# Fitting a nanobody to a Myb-like domain

The surface this nanobody covers consists of helices and an adjoining loop on a Myb-like domain-containing protein from Pentapetalae. It mixes charged side chains with exposed hydrophobic ones. All structures and binding effects described here are computed, so they are plausible estimates rather than measurements.

Target sequence: MASMSSHGSGTWTVTQNKAFEKALAVYDQDTPDRWLNVAKAVGGKTAEEVKRHYALLVEDVKFIESGQVPFPYRTSGGGNQG

Starting nanobody: EVQLVESGGGVVQPGGSLRLSCAASGFTFGDYYMYWYRQAAGIERELIASITLVGRTAYVDSVKGRFTISRDNSENTMYLQMNSLRAEDTGLYYCAAGPPNNLRARDLDYKYWGQGTLVTVSS

At the start, the binding loops CDR1 and CDR2 meet the helix bearing target V14, K18 and E21. CDR3 and the framework cover target F63, I64 and the loop beyond. Residues belong to the binder unless labelled as the target's.

## Step 1: L53->W/A58->Y/K111->Q

In CDR2, L53 rests on target K18 and A58 on target V61 and I64, while K111 in CDR3 grazes target S76. Predicted affinity is lower, and no reliable binding arrangement emerges. The aromatic rings may crowd the helices, but no substitution can be blamed individually.

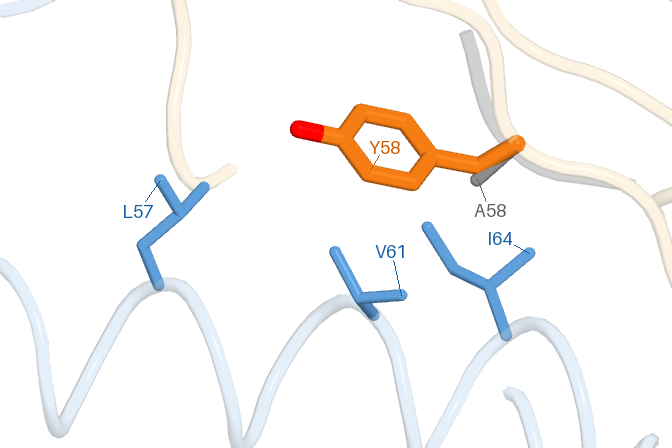
A58->Y is shown with the old side chain in gray, the new one in orange, and target L57, V61 and I64 in blue. Throughout, dashed lines are the polar contacts of just the one model drawn; the text counts only contacts that most of the models share.

## Step 2: P100->F/A105->P/D109->G

These CDR3 residues all make hydrogen bonds: P100 to target N17 and A105 to target D60 through their backbones, and D109 to target S76. The modelled interface deteriorates, leaving the binder's placement uncertain. Moving a proline and adding a glycine could reshape the loop.

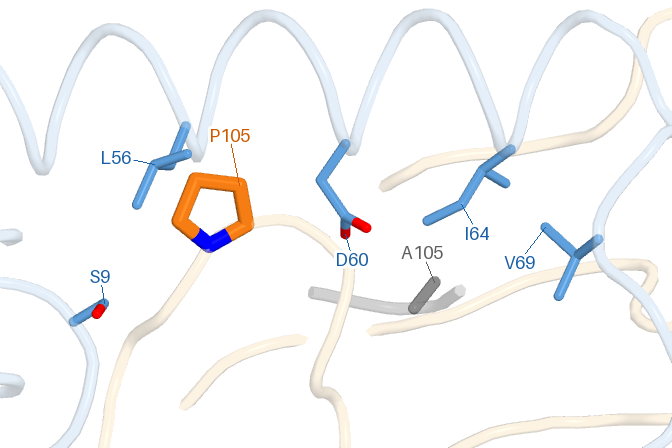
A105->P is overlaid on the earlier complex beside target D60, I64 and V69.

## Step 3: T52->P

T52 in CDR2 touches and hydrogen-bonds to target E21. Predicted affinity is essentially unchanged, and the substitution is not kept. Proline retains the contact without the bond, and R56 loses its salt bridge to target E21. New backbone bonds from V54 and G55 to that glutamate may compensate.

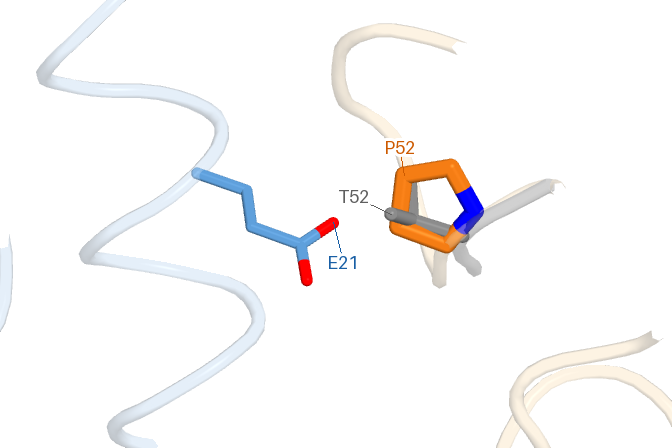
T52->P appears beside target E21.

## Step 4: A105->P

Besides bonding to target D60, A105 lies against target I64 and V69. The modelled interface holds about level, so alanine stays. Proline has no backbone NH to donate and only brushes target V69, but a new contact between L103 and target L57 may offset the loss.

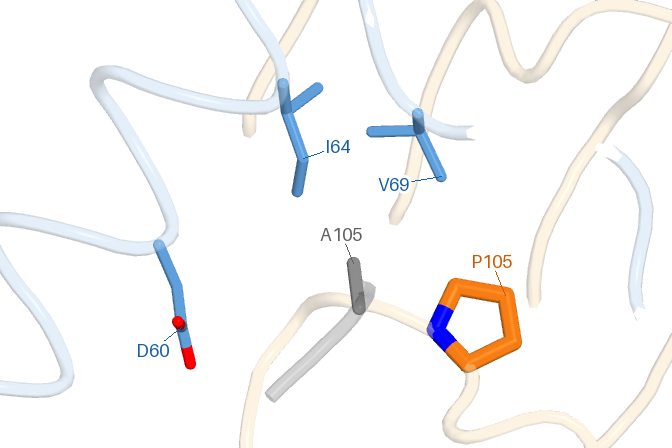
A105->P is shown with target D60, I64 and V69.

## Step 5: T28->G/D31->Y/Y110->F

In CDR1, T28 has no consistent partner, while D31 touches target V14 and forms a salt bridge with target K18. Y110 in CDR3 rests on target P72. The combination lowers predicted affinity and yields no dependable structure. Removing the charge at position 31 is one possible cause.

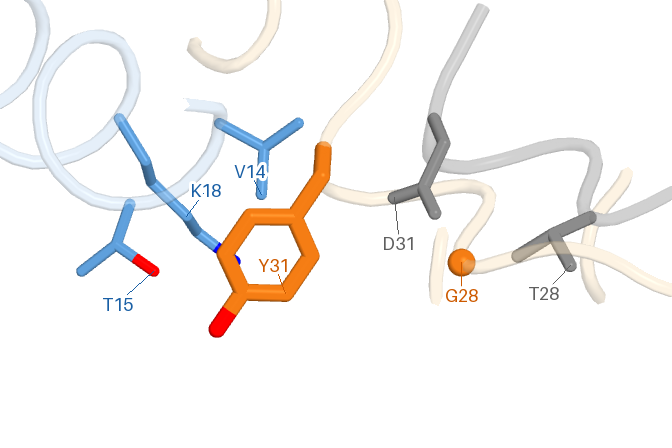
D31->Y and T28->G appear with target V14, T15 and K18.

## Step 6: L53->T/A105->L/K111->F

L53 contacts target K18, A105 meets target D60, I64 and V69, and K111 skims target S76. Predicted affinity is lower. The binder cannot be placed reliably, so there are no new contacts to explain why.

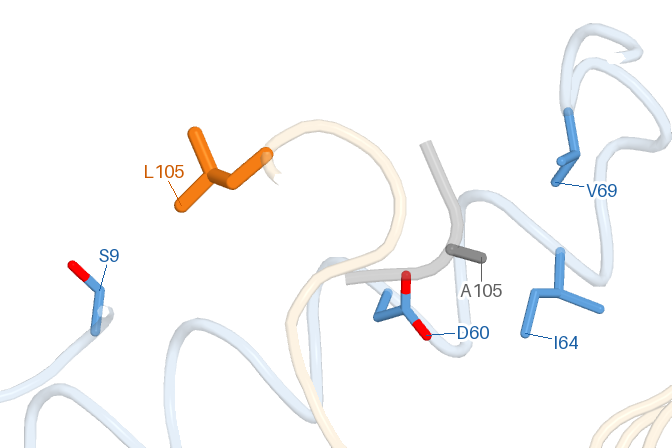
A105->L is overlaid on the earlier complex near target D60, I64 and V69.

## Step 7: Y110->E

Y110 lies against target P72. With glutamate here, the modelled interface deteriorates and its geometry becomes uncertain. Aromatic rings pair well with proline, and a carboxylate probably cannot supply that nonpolar contact.

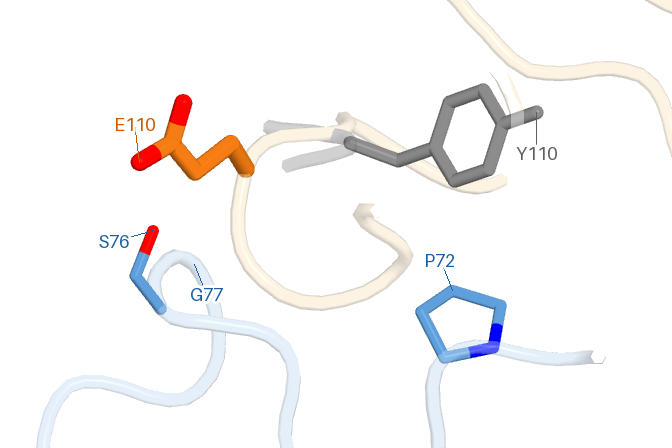
Y110->E is overlaid on the earlier complex beside target P72, S76 and G77.

## Step 8: D109->H

D109 hydrogen-bonds to target S76. Predicted affinity barely moves, and histidine is not adopted. It only grazes target R74, T75 and S76, and R56 loses its salt bridge. The original hydrogen bond appears dispensable.

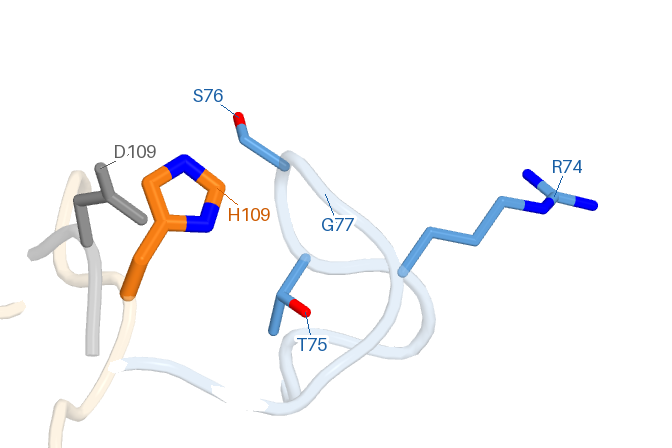
D109->H is shown beside target R74 through G77.

## Step 9: V54->H/P100->L/K111->R

V54 sits against target E21 and K22, P100 meets target V14 and N17, and K111 lightly touches target S76. Predicted affinity is lower, with no trustworthy complex to inspect. Histidine might fit poorly, or losing proline might loosen CDR3.

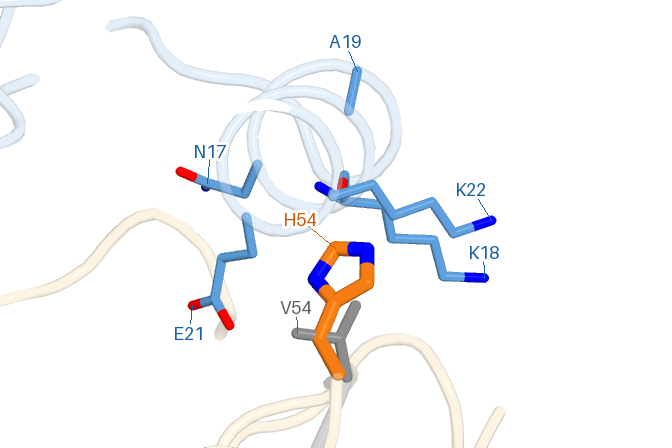
V54->H is overlaid on the earlier complex near target K18, E21 and K22.

## Step 10: D109->S

Serine replaces the aspartate bonded to target S76. The modelled interface is comparable, and the starting nanobody remains the best design so far. S109 finds no steady partner. N101 gains contacts with target W12, T13 and V14, perhaps balancing those that E44 loses with target Y73 and P100 with target V14.

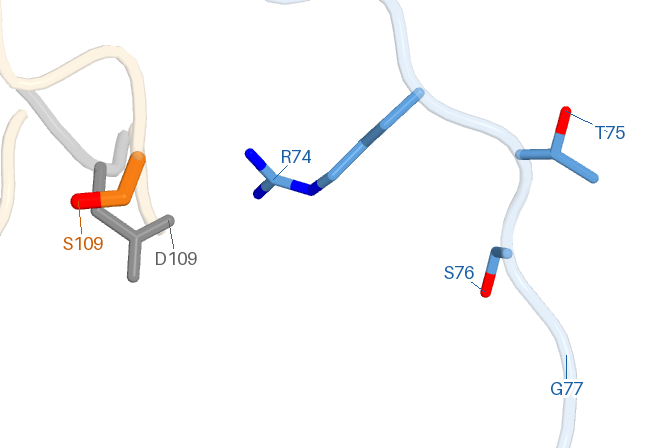
D109->S appears with target R74 through G77.

## Step 11: D109->N

Asparagine resembles the aspartate that bonds to target S76 but lacks its charge. Predicted affinity stays about the same, so D109 remains. N109 makes no lasting contact, and R104 gains a salt bridge to target E59 as R56 loses its own. Position 109 seems not to need a charge.

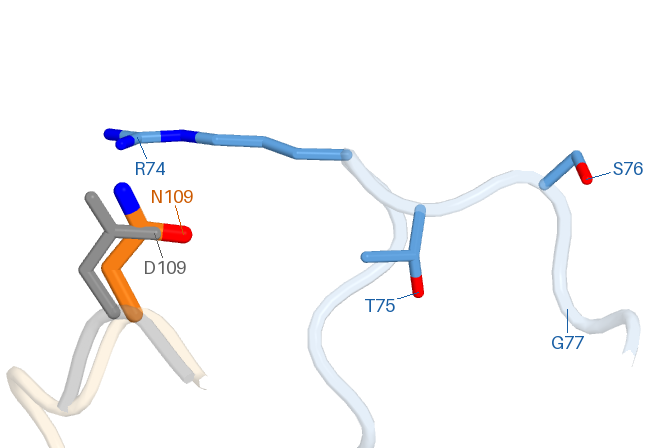
D109->N is drawn alongside target R74 through G77.

## Step 12: V54->E

V54 presents a small hydrophobic side chain to target E21 and K22. Predicted affinity is higher with glutamate, making this the best design so far.

E54 contacts target K18, E21 and K22, and the backbones of both L53 and E54 bond to target E21. R56 now touches target L24 and N101 touches target T13, although the R56 salt bridge and the E44 bond to target Y73 disappear. An acid probably suits the neighbouring lysines, even without forming a salt bridge.

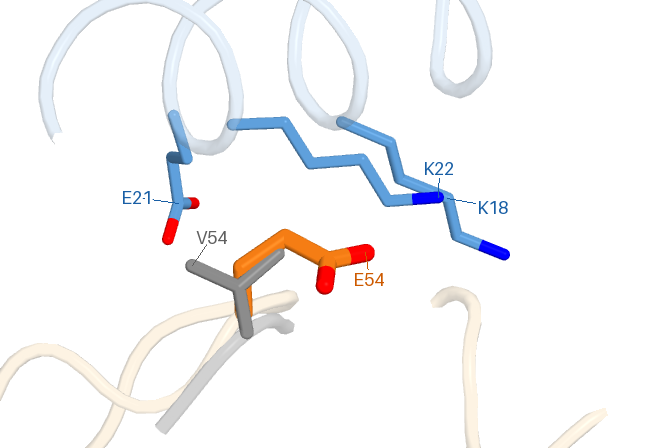
V54->E is shown with target K18, E21 and K22.

## Step 13: N102->P

In the design now carrying E54, N102 of CDR3 has no steady target contact. The modelled interface deteriorates sharply, and no convincing placement remains. Proline may restrict the backbone in a way that this version of the loop cannot accommodate.

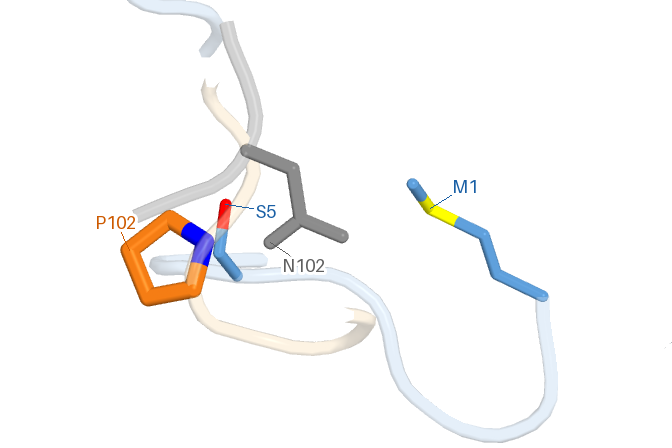
N102->P is overlaid on the earlier complex near target M1 and S5.

## Step 14: S50->D

S50 in CDR2 just reaches target I64. Predicted affinity is far lower, and the binding geometry is unresolved. A carboxylate is probably costly to bury near hydrophobic target I64 and acidic target D60.

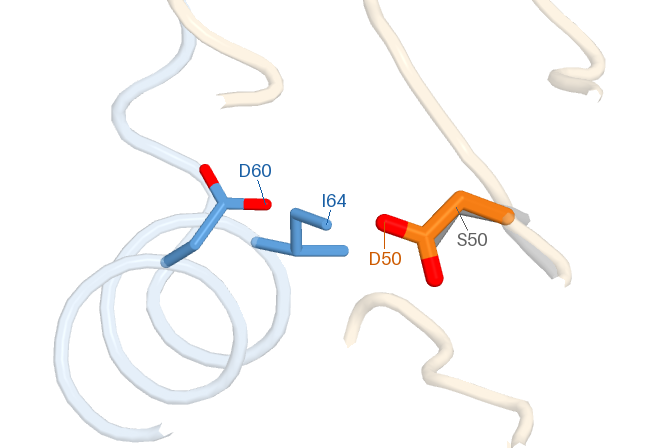
S50->D appears beside target D60 and I64.

## Step 15: R104->N

R104 in CDR3 leans on target L56. The modelled interface is about as good as before, and arginine is retained. Asparagine only skims target D60, but new hydrogen bonds from E44 to target Y73 and N101 to target N17 may make up the difference.

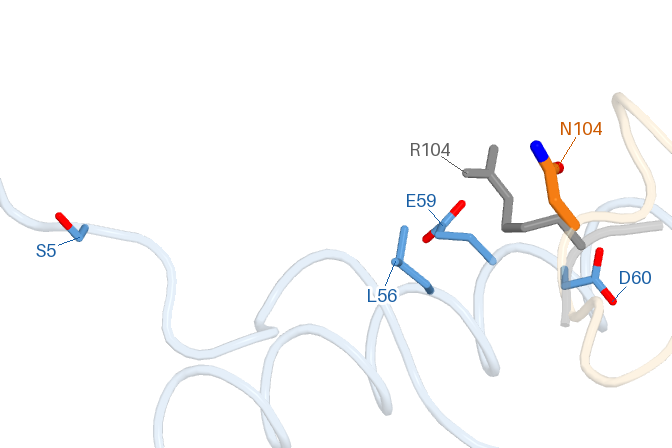
R104->N is shown with target L56, E59 and D60.

## Step 16: D31->E

D31 touches target V14 and pairs with target K18. Lengthening it lowers predicted affinity. E31 keeps the valine contact but loses the salt bridge, and N101 releases target T13 and V14. Reach appears to matter here as well as charge.

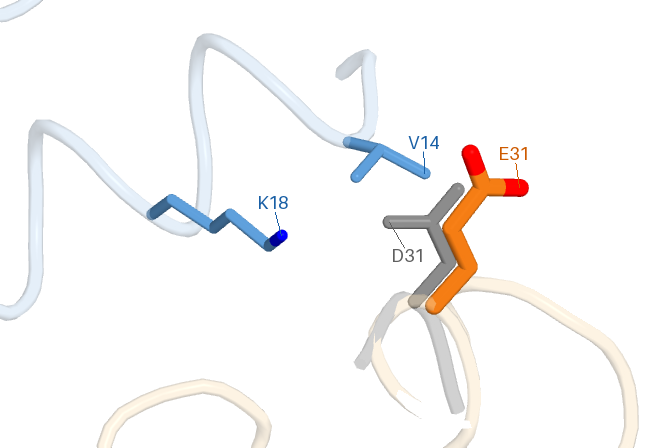
D31->E is drawn with target V14 and K18.

## Step 17: L53->M

L53 rests on target K18 while its backbone bonds to target E21. With methionine, the modelled interface deteriorates. M53 spreads across target V14, N17 and K18, but the backbone bond is gone. Leucine's shape may position CDR2 better despite its narrower contact.

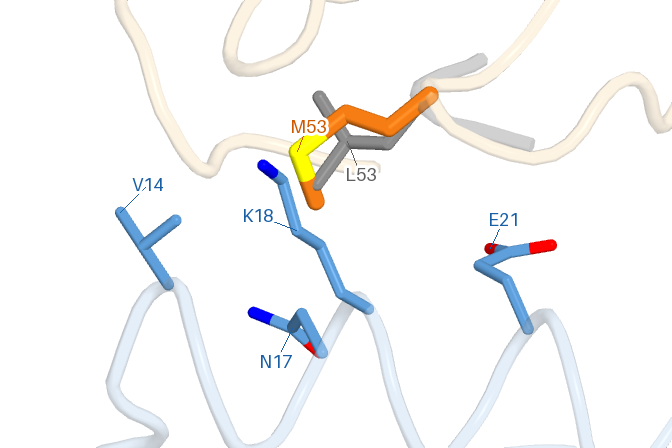
L53->M appears with target V14, N17, K18 and E21.

## Step 18: R56->Y/N102->P/R106->W

R56 in CDR2 touches target L24. In CDR3, N102 has no regular partner and R106 lies on target F63. The modelled interface improves greatly, and all three substitutions are kept.

The binder shifts on the target. Y56 rests on target E21 and bonds to the backbones of target E21 and A25. P102 settles against target H53, L56 and L57, while W106 spans target D60, F63, I64, V69, P70 and Y73. Framework residues Y37 and R45 leave target F71, and L47 leaves target V69.

Tryptophan's broad ring plausibly suits this largely hydrophobic patch. Proline, damaging alone in step 13, may fit only in the shifted arrangement. The separate contributions of the three substitutions remain unknown.

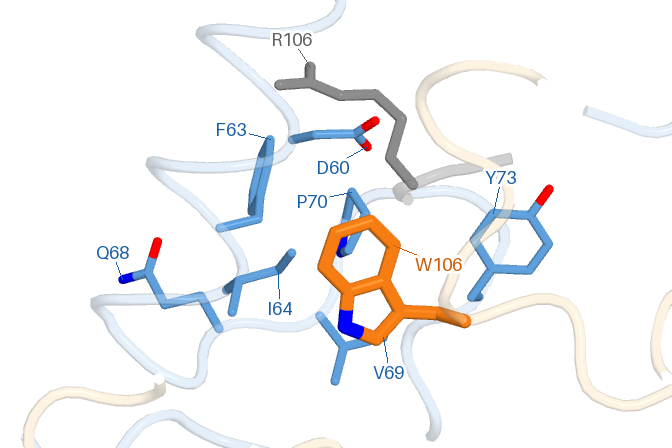
R106->W is shown near target F63, I64, V69, P70 and Y73, with the earlier binder overlaid on the new complex.

## What this target wants from a binder

The best design overall carries V54->E/R56->Y/N102->P/R106->W and has far higher predicted affinity than the start.

Final nanobody: EVQLVESGGGVVQPGGSLRLSCAASGFTFGDYYMYWYRQAAGIERELIASITLEGYTAYVDSVKGRFTISRDNSENTMYLQMNSLRAEDTGLYYCAAGPPNPLRAWDLDYKYWGQGTLVTVSS

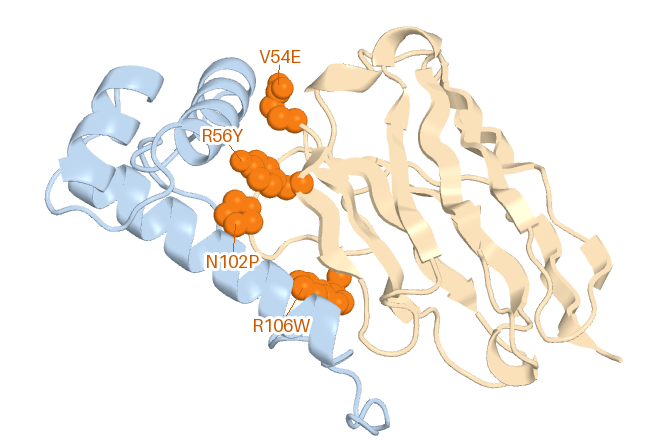
The whole final complex shows the target in pale blue and the binder in pale orange, with the substituted side chains E54, Y56, P102 and W106 as orange spheres.

Along the helix bearing target K18, E21 and K22, the predictions favor a short acid at binder position 31, leucine at 53 and glutamate at 54, with the CDR2 backbone bonding to target E21. They also favor tyrosine at 56, proline at 102 and tryptophan at 106 as a set, the latter two covering hydrophobic surface around target L57 and F63. L47 and A58 add contact with target I64, and K64 pairs with target E65, although none was varied alone.

Positions 52, 104, 105 and 109 tolerate the single substitutions tried before the binder shifts. In that earlier arrangement, the predictions argue against aspartate at 50, glutamate at 110, proline at 102 on its own, and even the conservative substitutions D31->E and L53->M.